# Fitting a helical minibinder to a KTSC domain

This site poses a problem of mixed chemistry. Exposed aromatic rings, which gain from being covered, lie among charged side chains and bare loop backbone, which need hydrogen-bonding partners once water is displaced. The target is a KTSC domain-containing protein from unclassified Caudoviricetes, and the binder has 77 residues. The structures and all effects on binding described here come from computation, not experiment.

Target sequence: MDMAKERTFETGGEVLRVGSKVVVFDGNSQRELAITDIGTKRVFIESPYGFKPVPYGKEDRSSQQGAYHSYFRTKTEVAQEQVRAMTKARLRDLGIEARMAGPGKDGLSPYSTETLRDVIAVLEDALLKSSGVQ

Starting binder: MPPLTPAQRARLRRETGYTYEELKRRYPRLMRFLERNIDEFSDNDFRRYAAEMRVAVEEARDAGLEGPAADDLAAAP

Predicted complex (target, then binder):
Amino acid sequence: MDMAKERTFETGGEVLRVGSKVVVFDGNSQRELAITDIGTKRVFIESPYGFKPVPYGKEDRSSQQGAYHSYFRTKTEVAQEQVRAMTKARLRDLGIEARMAGPGKDGLSPYSTETLRDVIAVLEDALLKSSGVQ
Amino acid sequence: MPPLTPAQRARLRRETGYTYEELKRRYPRLMRFLERNIDEFSDNDFRRYAAEMRVAVEEARDAGLEGPAADDLAAAP
């Protein structure tokens, strides 16, 4: 009787297993590709080019043995990053511009997307009051 | 499937270091994949494919494989 535990790993707000689809980024391209195997420190994701599966580090989510750089994110992570980007764009439209604070960071980095949406609500309410719409 | 055009073959030679004819002999499944999909490849797709082909050739050389057995090692199951 085969009672072996199914291999999974948790990252990016998801529990992933063989067959799970993730988003693989390769330059300006992104693709949904399936996990084909899960090891101790690496996961294997199908090649979009017909080659054998490509290993990615579990921690850095980056290709380990490819001749080119690629990385994966979960669909949940991609959706969350998109919501955050839209939230920042709306703050900018409301007059709040984030100051650059380093590579890949800005003055909004310490604040959750939820917090930024609360700030947007405050600003929108203030705009309604100043326009005379109550 | 139509074979690669002369321009595509020249690019494959430049980016892999191997001729189309040599790669077709050793890696028939991988080359068929390329032939079927190359019209949909972006420039980046081609570069990535070529990079994976270079790794595949290196792995076959390390394993002492010649001819179509190299394709079995490198291609998706």

In the starting model, the binder's third and fourth helices gather around target Tyr49 and Phe51. The fourth also reaches target Asp26, Arg31, Lys52 and Tyr68, while the binder's C-terminal segment hydrogen-bonds to the backbone of target Gly50 and Lys52. Each step makes a substitution in the current lead, initially this starting design, and is judged against it.

## 1. p.Ala51Ser

Assuming the binder acquires p.Ala51Ser, the complex is predicted to be about as stable as before. Binder Ala51, in helix 4, only grazes target Tyr68, whereas serine rests against it. The added hydroxyl finds no hydrogen bond across the interface, which may be why closer contact earns nothing. Alanine stays.

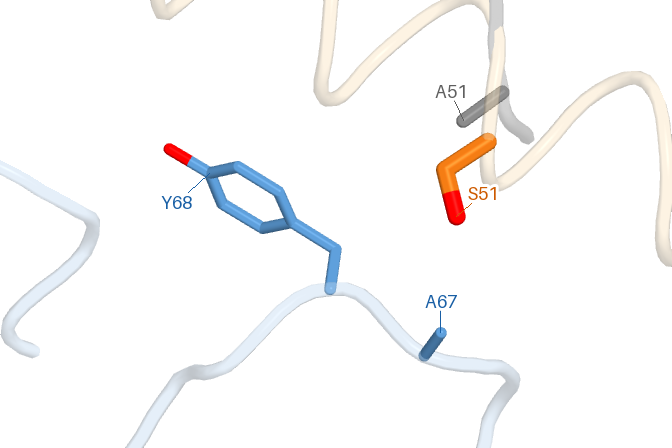
The p.Ala51Ser substitution beside target Ala67 and Tyr68, with the old side chain gray, the new one orange and target residues blue. Only one of the repeated predictions is pictured each time, with dashes for its possible hydrogen bonds; the description keeps to bonds found in a majority of the models.

## 2. p.Leu30Trp

With p.Leu30Trp, the design is likely a far poorer binder than the current lead. Leu30 of binder helix 3 lies against target Phe51, and the tryptophan variant cannot be placed reliably on the target. I suspect that the rigid indole is too large for the space leucine fills.

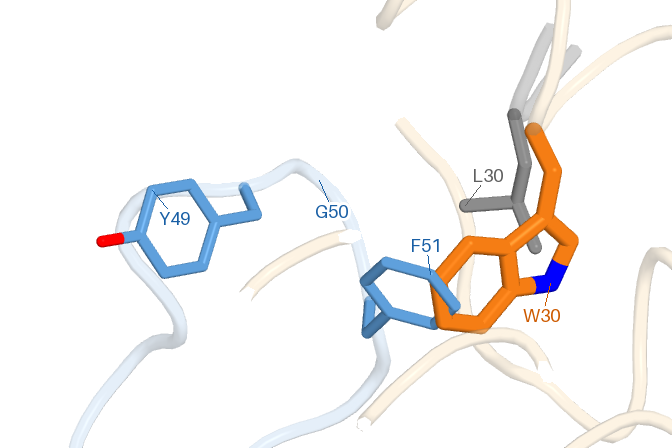
The p.Leu30Trp variant, superposed on the earlier pose, near target Tyr49, Gly50 and Phe51.

## 3. p.Tyr49Trp

The p.Tyr49Trp substitution likely leaves complex formation essentially unaffected. Binder Tyr49, in helix 4, contacts target Tyr49 and Phe51. Tryptophan keeps both and adds a hydrogen bond to the target's Tyr49 backbone. Elsewhere, binder Val55 meets target Gln65, but binder Ala56 loses target Phe51. The gains and the loss may cancel, and tyrosine is retained.

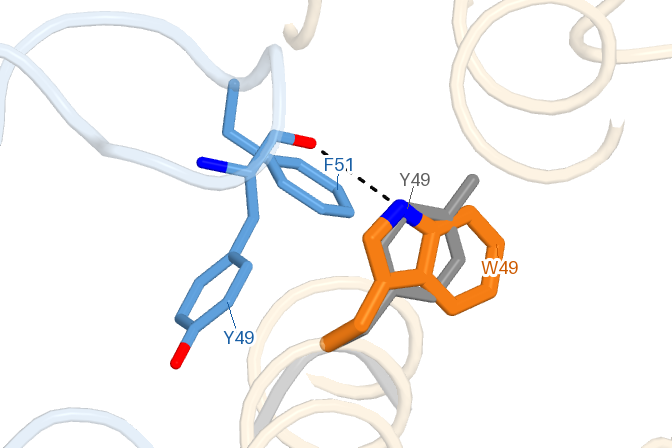
The p.Tyr49Trp substitution with target Tyr49 and Phe51.

## 4. p.Pro77Leu

If the binder takes on p.Pro77Leu, the modelled complex is much less stable. Pro77, the binder's last residue, only brushes target Pro53, yet with leucine no dependable binding arrangement emerges. So faint a contact does not explain the result. Perhaps proline's ring restrains the tail next to its backbone hydrogen bonds with the target.

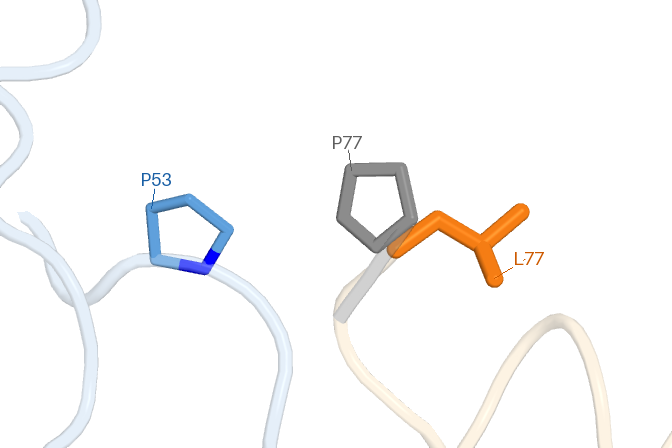
The p.Pro77Leu variant, superposed on the earlier pose, near target Pro53.

## 5. p.Phe33Leu

Carrying p.Phe33Leu, the design likely binds on par with the current lead. Phe33 in binder helix 3 covers target Tyr49 and Gly50, which the smaller leucine scarcely reaches. Binder Arg48 also loses its packing against target Asp26. Apparently a smaller nonpolar side chain suffices here, but without an advantage it is not adopted.

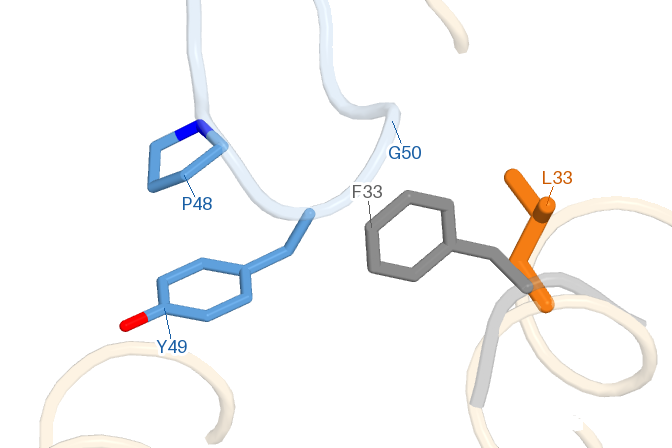
The p.Phe33Leu substitution with target Pro48, Tyr49 and Gly50.

## 6. p.Pro77Lys

Introducing p.Pro77Lys likely disfavors complex formation strongly. The glancing contact between binder Pro77 and target Pro53 gives way to a model whose placement is uncertain. Since a charged replacement fares like a hydrophobic one, loss of proline's backbone constraint is a more plausible cause than the character of either newcomer.

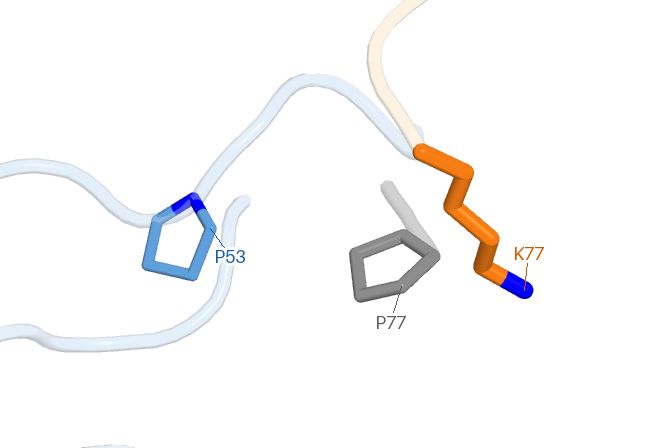
The p.Pro77Lys substitution near target Pro53.

## 7. p.Phe41Arg

Once the binder carries p.Phe41Arg, the complex is expected to be far less stable. Phe41, in the binder loop before helix 4, sits against target Tyr49; the arginine variant has no convincing docked position. Although arginine can stack on aromatic rings, its charge is probably a poor substitute for a nonpolar surface here.

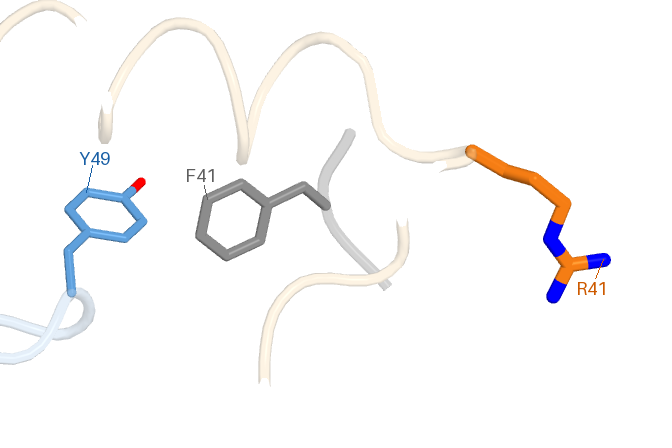
The p.Phe41Arg variant, superposed on the earlier pose, near target Tyr49.

## 8. p.Glu52Ser

With p.Glu52Ser, the design is likely a better binder than the current lead. Glu52, in binder helix 4, lies against target Phe51 and Tyr68 with no salt bridge to the target. Serine keeps only the Phe51 contact, while binder Arg47 now reaches target Tyr68 and binder Arg48 hydrogen-bonds to the backbone of target His69.

My reading is that a carboxylate is costly to bury between these rings, and that a short, neutral side chain lets its neighbors settle in. This variant becomes the current lead.

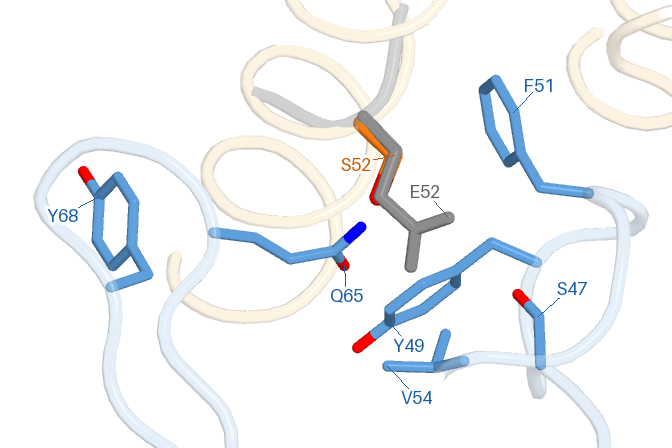
The p.Glu52Ser substitution among target Tyr49, Phe51, Gln65 and Tyr68.

## 9. p.Ala76Leu

The p.Ala76Leu substitution likely works heavily against complex formation. Ala76, in the binder's tail, makes a main-chain hydrogen bond with target Gly50, and with leucine the binder's position becomes unreliable. Leucine has the same backbone groups, so the likely trouble is bulk where the chains must approach closely.

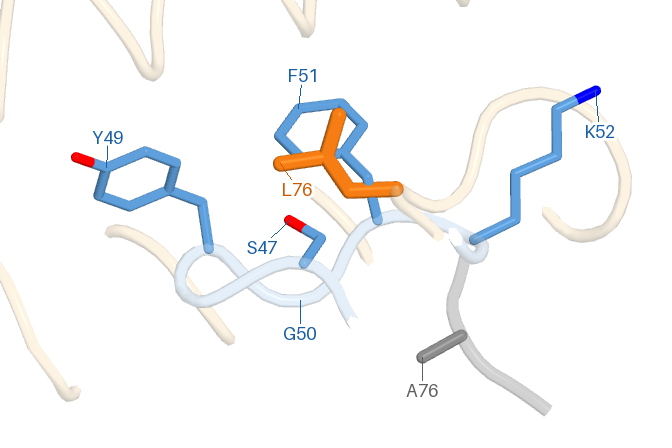
The p.Ala76Leu variant, superposed on the earlier pose, near target Tyr49, Gly50, Phe51 and Lys52.

## 10. p.Glu59Ser

Assuming the binder acquires p.Glu59Ser, the predicted complex is less stable. Glu59 in binder helix 4 forms a salt bridge with target Lys52, whereas serine, short and uncharged, makes no persistent contact. The same exchange helped at binder position 52, but this glutamate has a complementary charge to meet, so it presumably earns its place. It stays.

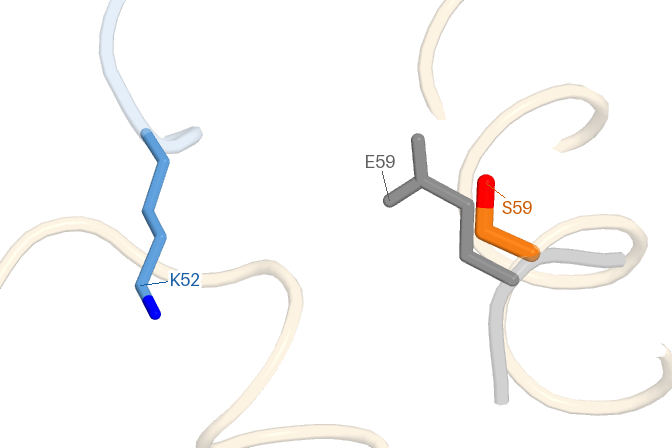
The p.Glu59Ser substitution opposite target Lys52.

## 11. p.Phe33Tyr

A design bearing p.Phe33Tyr likely binds far more poorly than the current lead. Where binder Phe33 covers target Tyr49 and Gly50, adding just a hydroxyl leaves no trustworthy model of the complex. Given that leucine was tolerated, this position seems to accept a smaller hydrophobe but not a longer ring with a polar tip.

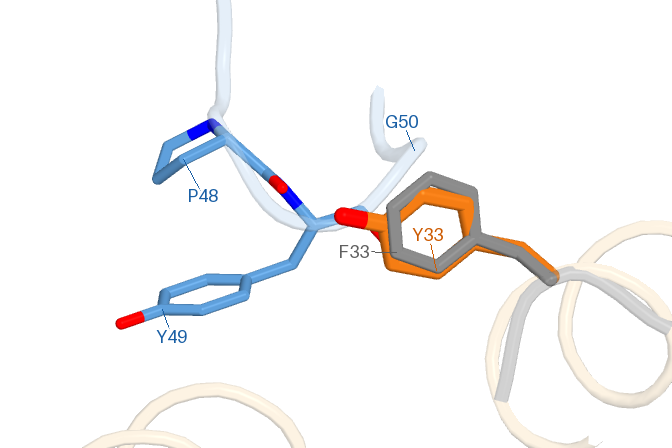
The p.Phe33Tyr variant, superposed on the earlier pose, near target Pro48, Tyr49 and Gly50.

## 12. p.Ala75Ser

Making p.Ala75Ser likely has little effect on complex formation. Binder Ala75, in the tail, skims target Gly50, Phe51 and Lys52, and serine does the same. This side chain appears to contribute little, although it sits between residues that hydrogen-bond to the target's backbone. The current lead is unchanged.

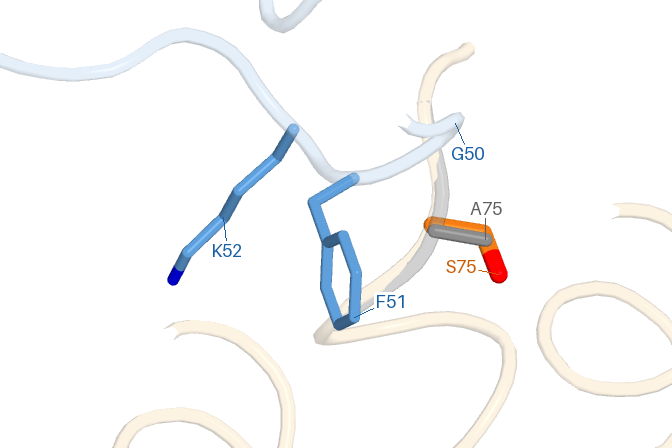
The p.Ala75Ser substitution alongside target Gly50, Phe51 and Lys52.

## 13. p.Arg48Asn

If the binder gains p.Arg48Asn, the complex is predicted to be more stable. Arg48, in binder helix 4, forms a salt bridge with target Asp26 and a hydrogen bond to the target's His69 backbone. Asparagine gives these up but still lies against target Asp26, Tyr49 and Tyr68, and it hydrogen-bonds to the Asp26 backbone and the Asp26 and Tyr49 side chains.

Nearby, binder Asn44 gains contact with target Asn28 and a hydrogen bond to Ser29, and binder Ala51 meets target Ala67, although binder Arg47 leaves target Tyr68. A compact amide that both donates and accepts hydrogen bonds seems to seat the helix better than the long cation does. The current lead now carries p.Glu52Ser + p.Arg48Asn.

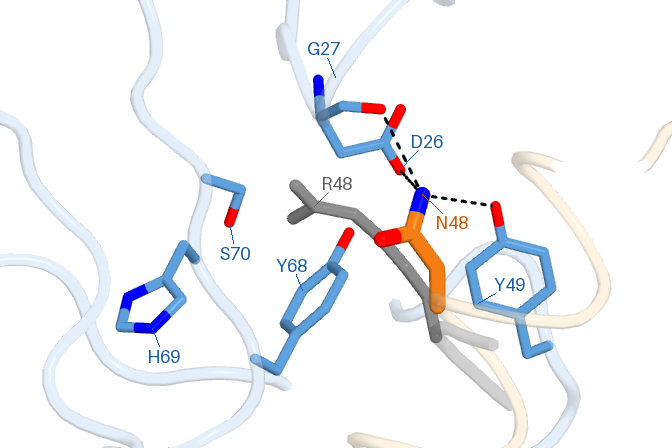
The p.Arg48Asn substitution among target Asp26, Gly27, Tyr49, Tyr68 and His69.

## 14. p.Asn48Ile

With p.Asn48Ile, the design is likely a much poorer binder than the current lead. Isoleucine still touches target Asp26, Tyr49 and Tyr68 but can make none of asparagine's side-chain hydrogen bonds. Binder Asn44 loses target Asn28 and Ser29, and binder Ala51 loses target Tyr68. Filling this space is apparently not enough when polar groups go unpartnered.

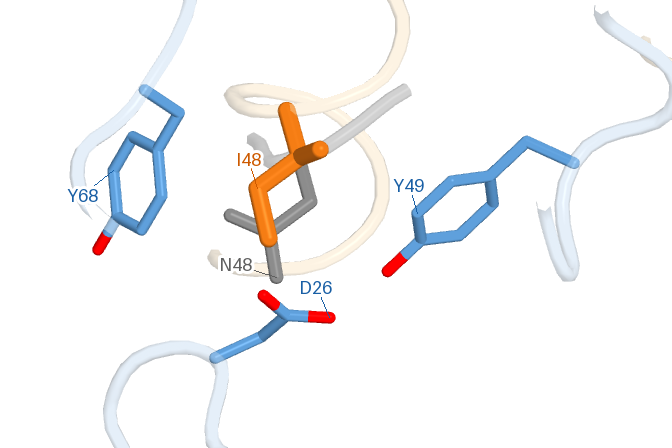
The p.Asn48Ile substitution with target Asp26, Tyr49 and Tyr68.

## 15. p.Asn48His

The p.Asn48His substitution likely disfavors complex formation by a wide margin. Histidine is polar, yet it merely rests against target Asp26, Tyr49 and Tyr68 without hydrogen-bonding to them. Binder Asn44 again loses target Asn28 and Ser29, and binder Ala51 leaves target Ala67. Taken with arginine and isoleucine, this suggests that the amide's size and geometry matter beyond polarity alone. Asparagine remains.

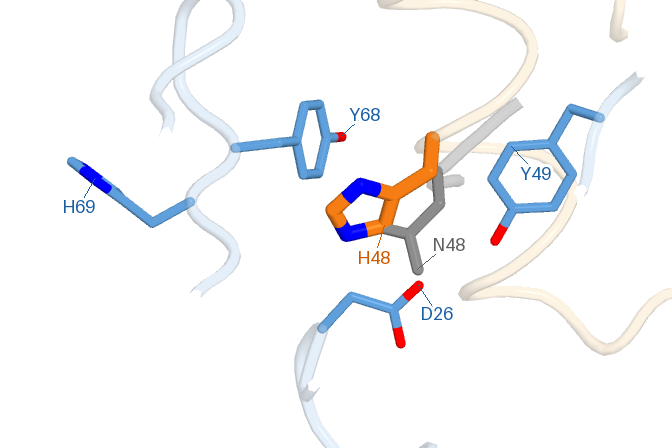
The p.Asn48His substitution with target Asp26, Tyr49, Tyr68 and His69.

## 16. p.Asn44Asp

Should the binder acquire p.Asn44Asp, the computed complex is far less stable. Asn44, in binder helix 4, hydrogen-bonds to the target's Asp26 backbone and to Ser29, and lies against Gly27 and Asn28. Aspartate makes only a hydrogen bond to the target's Asn28 backbone, and binder Asn48 loses its bond to target Tyr49.

The shape is nearly unchanged, so I attribute the penalty to losing a donor and placing negative charge near target Asp26. The binder's Asn44 and Asn48 appear to support each other.

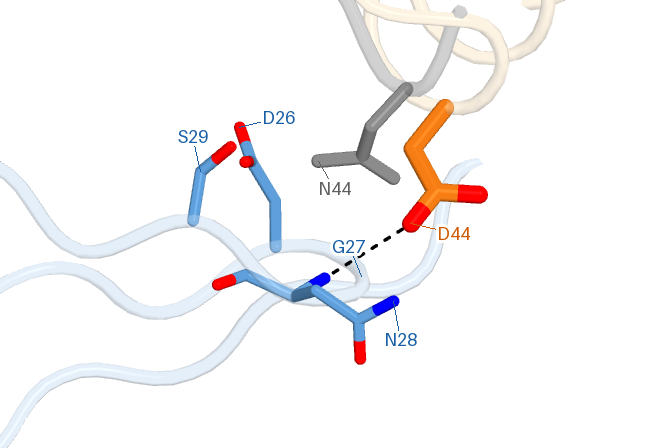
The p.Asn44Asp substitution beside target Asp26, Gly27, Asn28 and Ser29.

## 17. p.Arg54Asn

Bearing p.Arg54Asn, the design likely binds about as well as the current lead. Arg54 in binder helix 4 has only marginal contact with target Ala67, and asparagine has no lasting contact at all. The position looks peripheral, and arginine is kept.

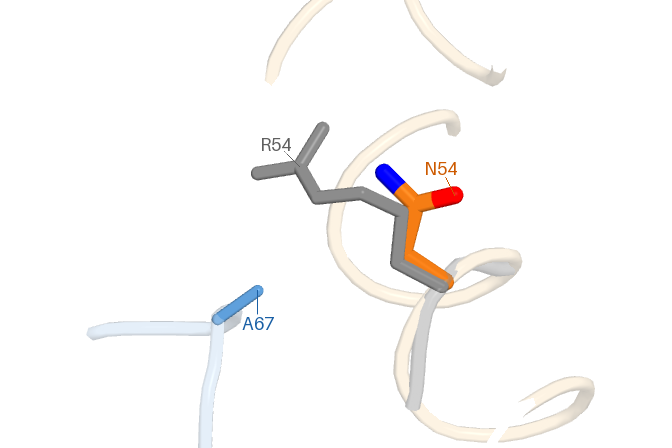
The p.Arg54Asn substitution near target Ala67.

## What the predictions favor

The best design carries p.Arg48Asn + p.Glu52Ser. It is predicted to bind far better than the starting design, and its interface is modelled with confidence.

Final binder: MPPLTPAQRARLRRETGYTYEELKRRYPRLMRFLERNIDEFSDNDFRNYAASMRVAVEEARDAGLEGPAADDLAAAP

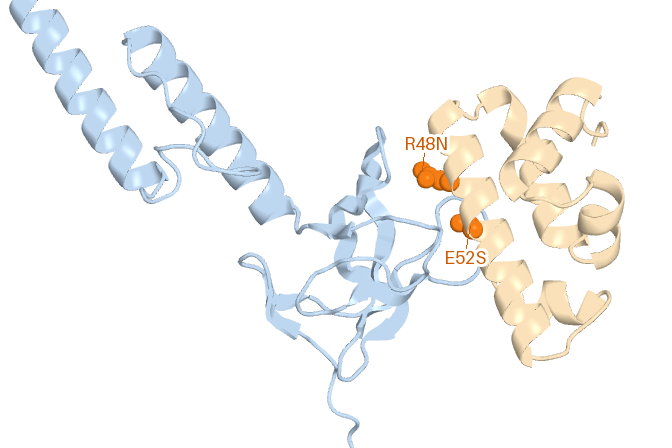
The whole final complex, with the target pale blue, the binder pale orange and the side chains that differ from the start as orange spheres.

The predictions favor a largely nonpolar cover for target Tyr49 and Phe51, supplied by binder Leu30, Phe33, Phe41, Tyr49, Met53 and Ala56. The binder tolerates leucine at 33 and tryptophan at 49, but tryptophan at 30, tyrosine at 33 and arginine at 41 are best avoided. At binder position 52, beside target Phe51, small neutral serine is preferred to glutamate.

Along target Asp26 to Ser29, the models favor asparagine at binder positions 44 and 48, rather than an acid at 44 or a hydrophobe or larger side chain at 48. Charge suits binder Glu59, facing target Lys52. Binder Asp45 likewise pairs with target Arg31, though it was never varied.

Finally, the predictions favor preserving the tail, where binder Ala74 and Ala76 hydrogen-bond to the backbone of target Lys52 and Gly50. That means keeping binder position 76 small and proline at 77, while the substitutions tried at 51, 54 and 75 make little difference.